# Antibody Fv design against adenosylcobinamide kinase

Target, adenosylcobinamide kinase from a Deltaproteobacteria bacterium: MAEKEVIFFTGGARSGKSAAAQLEAEGLEGQLVYLATAEVRDDEMADRVKKHQLVRGARWSTLEEPLDLAGALRSIGEDKGGVLVDCLTLWTSNLLERHHGDVDSILAMVDEFISELQKRRLNVVVVTNETGSGIVPIEPLARSFRDLAGTINQRVAAVADRAYLVVSGLPLRLGKS

Starting Fv, numbered sequentially along each chain: VH: EVQLQESGAELMKPGASVKISCKATGYDLTKGTTEWIKQRPGHSLEWIGEIFLLLNKIYYNEKVKGKVTFTADASSNTAYMQLSSLTSEDSAVYYCARWDGGKKYWGQGTTLTVSS VL: DIELTQSPATLSVTPGDSVSLSCRASQSVSSFLHWYQQKSHESPRLLIKYASTLMSGIPSRFSGSGSGTDFTLSINSVETEDFGVYFCQQAYGYPYTFGGGTKLDIK

Backbone model:
Amino acid sequence: MAEKEVIFFTGGARSGKSAAAQLEAEGLEGQLVYLATAEVRDDEMADRVKKHQLVRGARWSTLEEPLDLAGALRSIGEDKGGVLVDCLTLWTSNLLERHHGDVDSILAMVDEFISELQKRRLNVVVVTNETGSGIVPIEPLARSFRDLAGTINQRVAAVADRAYLVVSGLPLRLGKS
Amino acid sequence: EVQLQESGAELMKPGASVKISCKATGYDLTKGTTEWIKQRPGHSLEWIGEIFLLLNKIYYNEKVKGKVTFTADASSNTAYMQLSSLTSEDSAVYYCARWDGGKKYWGQGTTLTVSS
Amino acid sequence: DIELTQSPATLSVTPGDSVSLSCRASQSVSSFLHWYQQKSHESPRLLIKYASTLMSGIPSRFSGSGSGTDFTLSINSVETEDFGVYFCQQAYGYPYTFGGGTKLDIK
């Protein structure tokens, strides 16, 4: 009956975009999956991830996937009310590291994720950072990260049903309508 | 063509330190990862870690943390791995490997022998 | 650490035979698994990246398949130049790890 949607949230650091995306996902019925792209590299990071899981509550389960978002979406049953992907910015960083800067291999994985989103098997809410400000990567490499992140954000936004820019906790609907 | 040249074989005493180099030609050290791999005689390959200058990230296998230090010199297109406090367990062939254009290239290996 | 178990440990074949080498991971590594060939006294050589992508310059008789925990390297019509040790490596979770290897002997 109700069609599945892909909803895109972007914004700067501390914009409230994650909270806005979580609120959007919590408007869905049923159990929710938090699909985390952050890499756990030490015990301190693991503790922070565990604390976030506890705060989200019983409606949420967590799936950690720093690389294969398409595979992660395929593994989630259609009985789930929705999936919150947090976030494309960290996903871009992970892909650059694990594909060793090979942009063609990275874009092939992005295309697989886009294909899974387009199937509309699941309600998916996607969070990212707005590129062009608020990110301070290493100087010699800033342009390539920014360009790739921008490309990924644009491709995901292009297949989303709704897109929002969050500023100071306030979502602004972007021009998909 | 990418070619990786490692420093030559080393014979070292226990407790010493050694710095193994990996010089690339035809490759920009700043564009991809450099990995270091250990192989003891009769054993499989063991991943020591990697340095990824594109994002200024270094990762060490926890088993070698405190023993190994990665550095790089972009002007000479050379990566380095320093091993400290050498023991007989450090005797092995050490490979560097680098990614370029979706391909992976290996150095010829540096044989390290730690003997009293 | 993610453990990779390769089987068989040794495989003896006649040139012209087709073979399959197995690599099993202790947990999912998605498609982030590489296959290497190492001949005596040589550096490893990447054959297949990301489970199934054949590297440029590697003969088409080599192929890879699988995802998640079970992976296979296949060699169709083995040639004498194929003898050596084959290693799988996962590049999904830190630290990256290698399997114990499969030695391919030519009769």

All structures and binding outcomes here came from prediction, not measurement.

## Step 1: CDR-L3

The model said VL Ala91Thr + Tyr92Leu greatly weakened the interface. Ala91 had grazed target Arg98, while Tyr92 had hydrogen-bonded to target Glu65 and packed on Leu67. Leucine lacks that hydrogen-bonding hydroxyl, but with no reliable pose, neither replacement could be singled out. The starting design remained the reference.

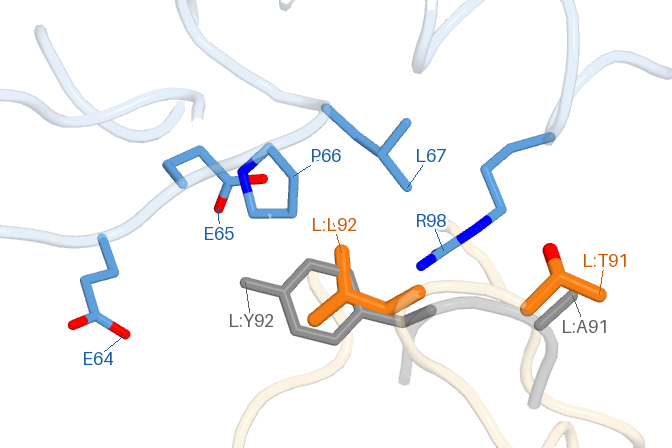
VL Ala91Thr + Tyr92Leu laid onto the earlier pose near target Glu65, Leu67 and Arg98, with old side chains gray, new ones orange and target residues blue. Each close-up shows one of several predicted models, with close polar atoms joined by dashes; the text counts only contacts that most of the models share.

## Step 2: CDR-H3

Carrying VH Asp100His, the binder formed a far weaker predicted interaction than the reference. Asp100 had made no steady target contact, and the variant could not be placed confidently, so contacts did not explain the loss.

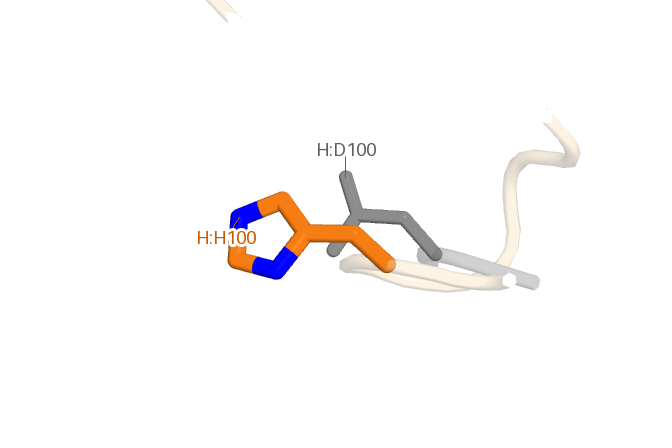
VH Asp100His, with no target residue close enough to draw.

## Step 3: CDR-L3

For VL Tyr94Trp, the model expected binding to hold. Tyr94 had hydrogen-bonded to target Glu97 and Arg98, whereas tryptophan only brushed Arg98, suggesting those bonds were dispensable. The reference stayed unchanged.

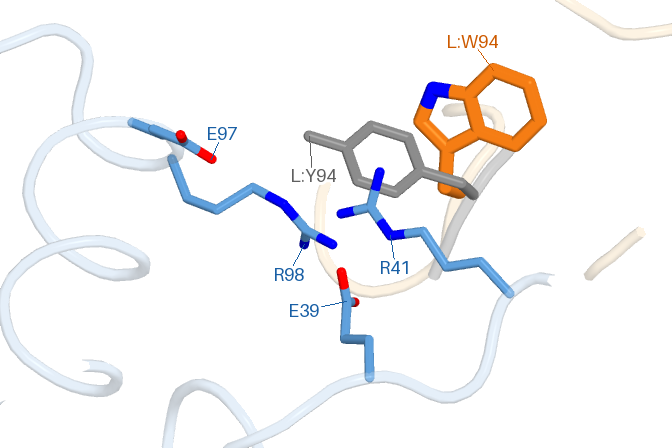
VL Tyr94Trp beside target Glu39, Arg41, Glu97 and Arg98.

## Step 4: CDR-H2 and CDR-L3

The binder bearing VH Tyr59His + VL Tyr94Trp was predicted to stick better, and became the reference. Tyr59 had only skimmed target Arg41; histidine, which can donate and accept hydrogen bonds, bonded to both Arg41 and Glu97. Trp94 now hydrogen-bonded to target Glu39 and packed on Arg41, Glu97 and Arg98. Since tryptophan alone had been neutral, the gain probably came from histidine or the pairing.

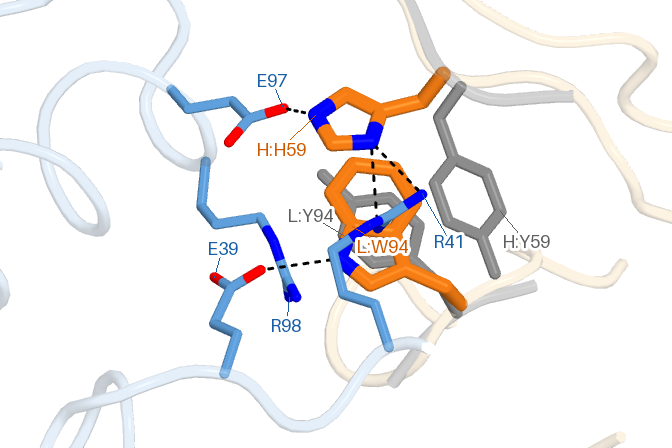
VH Tyr59His + VL Tyr94Trp beside target Glu39, Arg41, Glu97 and Arg98.

## Step 5: CDR-H2 and CDR-L1

VH Leu54Asp + VL Ser30Asn appeared highly detrimental to predicted binding, leaving no dependable pose. Leu54 had rested on target Leu141, and Ser30 had hydrogen-bonded to target Asp68. A charge beside leucine or a bulkier partner for Asp68 could each have been responsible.

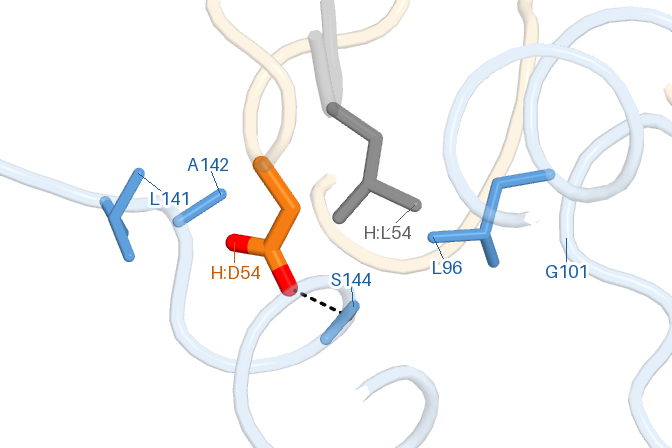
VH Leu54Asp near target Leu96, Leu141 and Ala142.

## Step 6: CDR-H1 and CDR-L3

According to the model, VH Thr33Ser + VL Trp94Tyr severely weakened the interface, and the pose became uncertain. Thr33 had packed on and hydrogen-bonded to target His100; serine keeps the hydroxyl but lacks the methyl. Tyr94 had served in the starting design, so suspicion fell on serine, although giving up Trp94's contacts may have contributed.

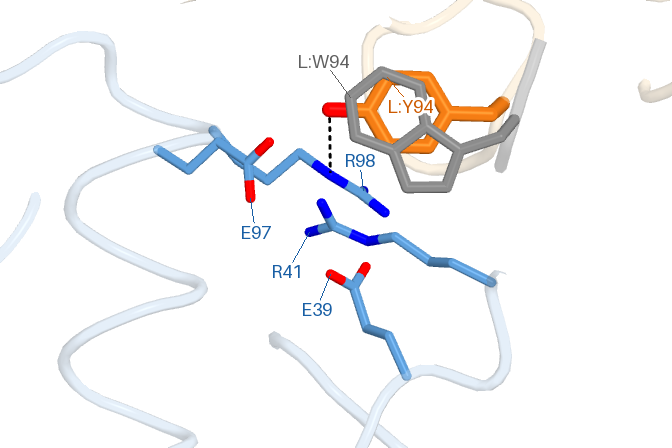
VL Trp94Tyr beside target Glu39, Arg41, Glu97 and Arg98.

## Step 7: CDR-H2

With VH Leu55Asn, the predicted interaction was weaker than the reference's. Leucine had packed on target Ser93, while asparagine merely grazed Glu97. VH Phe52 also lost its packing on target His100. A polar amide seemed a poor substitute for leucine against this helix.

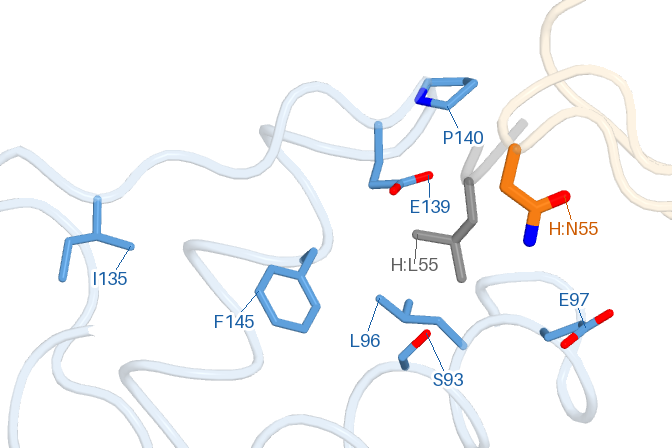
VH Leu55Asn near target Ser93, Leu96, Glu97 and Phe145.

## Step 8: CDR-L1 and CDR-L3

For VL Phe32Leu + Trp94Asn, the model expected binding to fall sharply. Phe32 had covered target Leu67, His99 and Met109, and Trp94 had lain against target Arg41, Glu97 and Arg98. No credible pose emerged, plausibly because both broad aromatic surfaces were removed together.

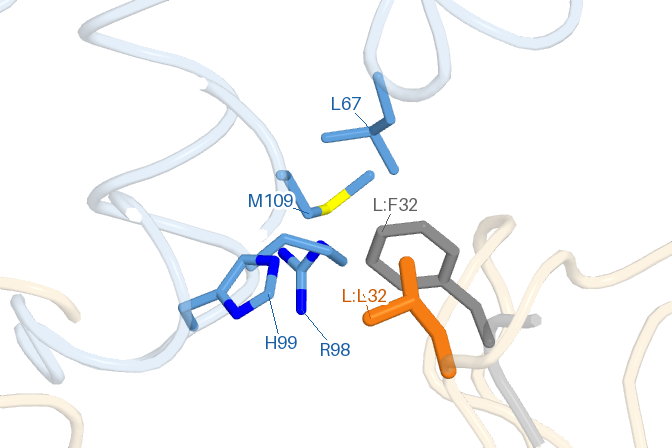
VL Phe32Leu beside target Leu67, Arg98, His99 and Met109.

## Step 9: CDR-L1 and CDR-L3

The binder bearing VL Phe32Trp + Trp94Glu was predicted to stick less well than the reference. Trp32 kept phenylalanine's contacts and added target Arg98. Glu94 traded tryptophan's packing for a salt bridge with target Arg41, while VH Lys57 lost its bridge to target Glu97. The new contacts apparently did not cover the losses.

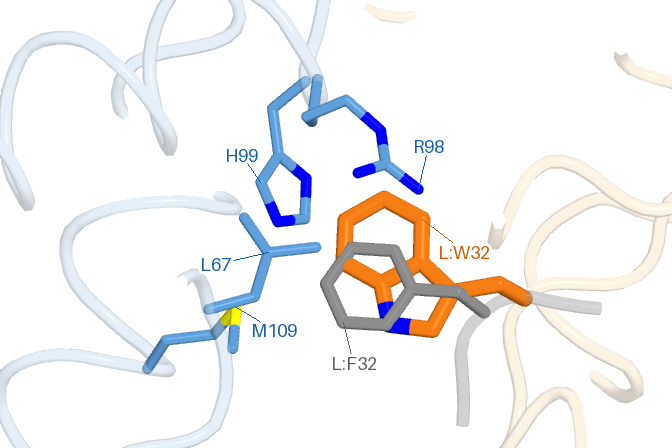
VL Phe32Trp beside target Leu67, Arg98, His99 and Met109.

## Step 10: CDR-H2

VH Leu53Ser appeared detrimental to computed binding. Leucine had only brushed target Leu141, and serine made no steady contact. Yet VH Leu55 lost its packing on target Ser93, and VL Tyr50 and Trp94 lost hydrogen bonds, suggesting an indirect effect.

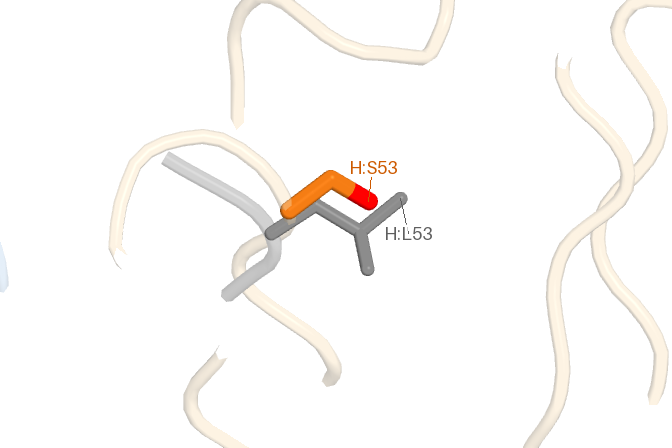
VH Leu53Ser, with no target residue within drawing range.

## Step 11: CDR-H2

The model said VH Leu53Glu weakened the interface. Glutamate gave up the light touch on target Leu141, with no changes elsewhere. With two polar replacements faring worse, leucine's hydrophobic bulk may have supported the loop.

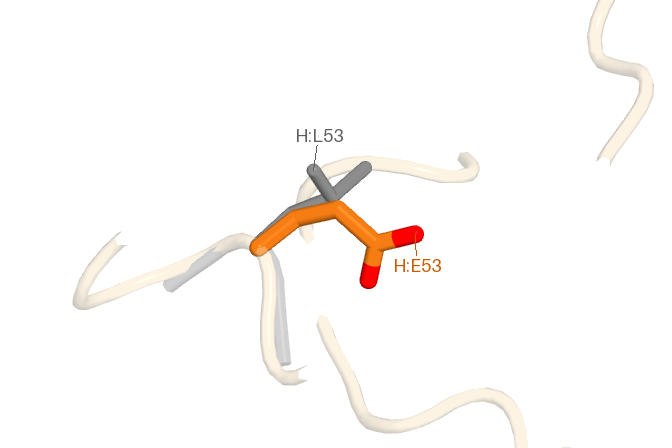
VH Leu53Glu, with no target residue near enough to show.

## Step 12: CDR-L3

Carrying VL Ala91Gly, the binder formed a stronger predicted interaction and became the reference. Both residues only grazed target Arg98, but VL Phe32 now packed on it. VH Glu50 no longer sat close to like-charged target Glu97, although VL Trp94 lost its bond to target Glu39. Removing the methyl may have let the loops settle around Arg98.

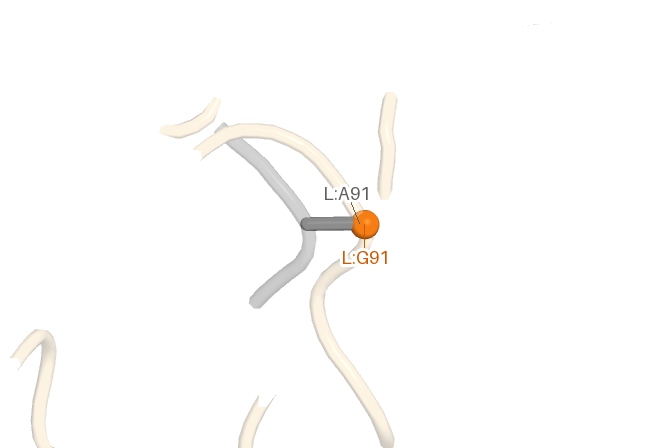
VL Ala91Gly, with no target residue close enough to draw.

## Step 13: CDR-H2

For VH Leu55Phe + Asn56Lys, the model expected binding to fall. Leu55 had by now packed on target Leu96 and Phe145; phenylalanine met Leu141 instead. Neither residue at VH 56 made steady contact. VH Thr33 and Phe52 lost packing on target His100, perhaps displaced by the larger ring, though lysine's part was not separated.

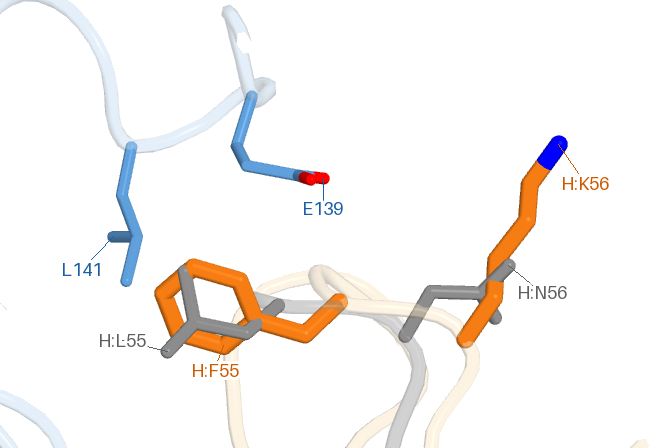
VH Leu55Phe + Asn56Lys near target Glu139 and Leu141, with the old binder laid onto the new pose.

## Step 14: CDR-H1 and CDR-L3

The binder bearing VH Leu29Phe + VL Gly93Gln was predicted to stick about as well as the reference, which was retained. Neither position engaged the target steadily before or after, and packing on target Glu97 simply passed from VH Lys57 to His59.

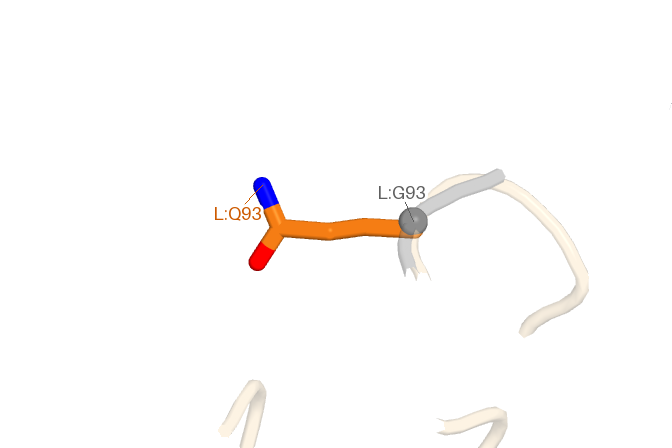
VL Gly93Gln, with no target residue within drawing range.

## Step 15: CDR-L2 and CDR-L3

VL Tyr50Leu + Tyr92Arg appeared strongly detrimental to predicted binding. Leu50 still packed on target His99. Arg92 turned the hydrogen bond with target Glu65 into a salt bridge but lost the packing on Leu67, and VL Ser30 let go of target Asp68. Charge pairing seemed not to compensate for the missing rings, though neither replacement was tested alone.

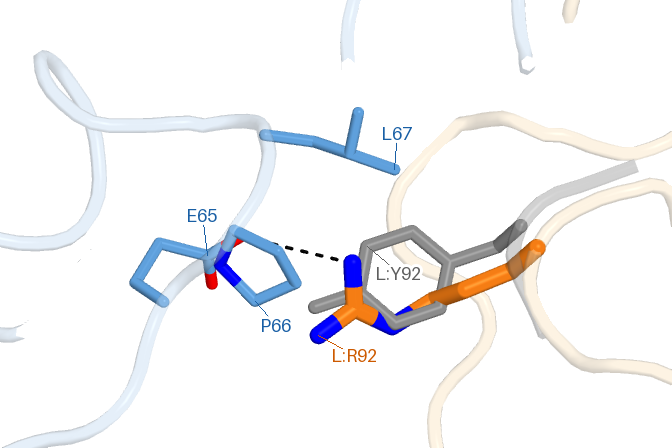
VL Tyr92Arg beside target Glu65, Pro66 and Leu67.

## Step 16: CDR-H2 and CDR-L3

The model said VH Leu54Pro + VL Trp94Tyr strengthened the interface, making this the reference. Leu54 had packed on target Ser144, whereas proline barely reached Ala142. Tyr94 kept tryptophan's packing on target Arg98 but not Glu97, and VH Glu50 again approached Glu97. These contacts did not explain the gain; proline may have stiffened the loop, but its effect was not isolated.

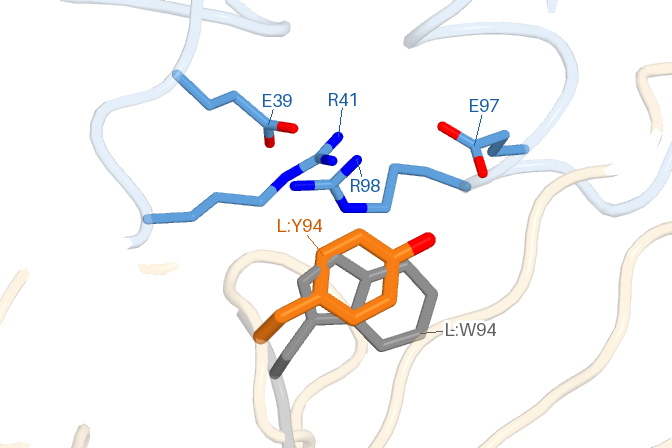
VL Trp94Tyr beside target Glu39, Arg41, Glu97 and Arg98.

## The final design

The best design came from step 16: VH: EVQLQESGAELMKPGASVKISCKATGYDLTKGTTEWIKQRPGHSLEWIGEIFLPLNKIHYNEKVKGKVTFTADASSNTAYMQLSSLTSEDSAVYYCARWDGGKKYWGQGTTLTVSS VL: DIELTQSPATLSVTPGDSVSLSCRASQSVSSFLHWYQQKSHESPRLLIKYASTLMSGIPSRFSGSGSGTDFTLSINSVETEDFGVYFCQQGYGYPYTFGGGTKLDIK

It carried VH Leu54Pro + Tyr59His + VL Ala91Gly, with VL 94 back to tyrosine. Its predicted binding was far better than the start's, with moderate confidence in the interface.

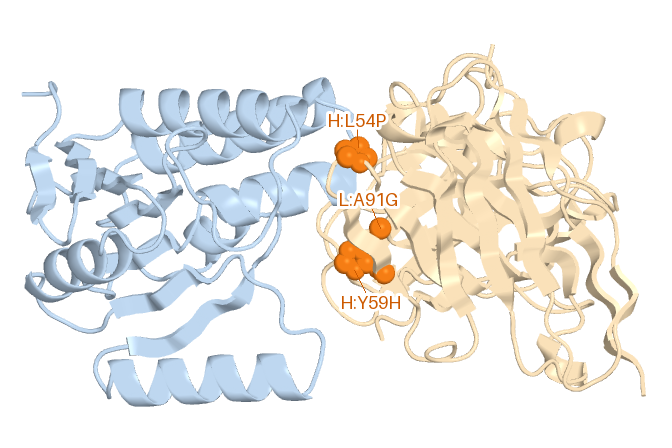
The final complex, with the target pale blue, the binder pale orange and side chains differing from the start as orange spheres.

## What this target wants

The predictions favored aromatic packing around the target's Ser93–His99 helix and the adjoining His100. VL Phe32, Tyr94 and Tyr96 surrounded target Arg98, with room left by VL Gly91; tryptophan also served at VL 94. VL Tyr50 covered target His99, while VH Thr33, Phe52 and Trp99 held target His100. VL Tyr92 supplied a ring for target Leu67 and a hydrogen bond for Glu65.

On the VH side, they favored leucine at 53 and 55, the latter against target Leu96 and Phe145, and histidine at 59 for target Glu97. Proline at VH 54 was favored alongside VL Tyr94. Polar contacts from VL Ser30 to target Asp68 and VL Lys49 to target Asp102 completed the interface.

They disfavored polar replacements at VH 53 and 55, and histidine in place of VH Asp100, despite that aspartate's lack of steady contact. Trading aromatic rings for salt bridges at VL 92 or 94 also looked unfavorable, although that evidence came only from paired replacements.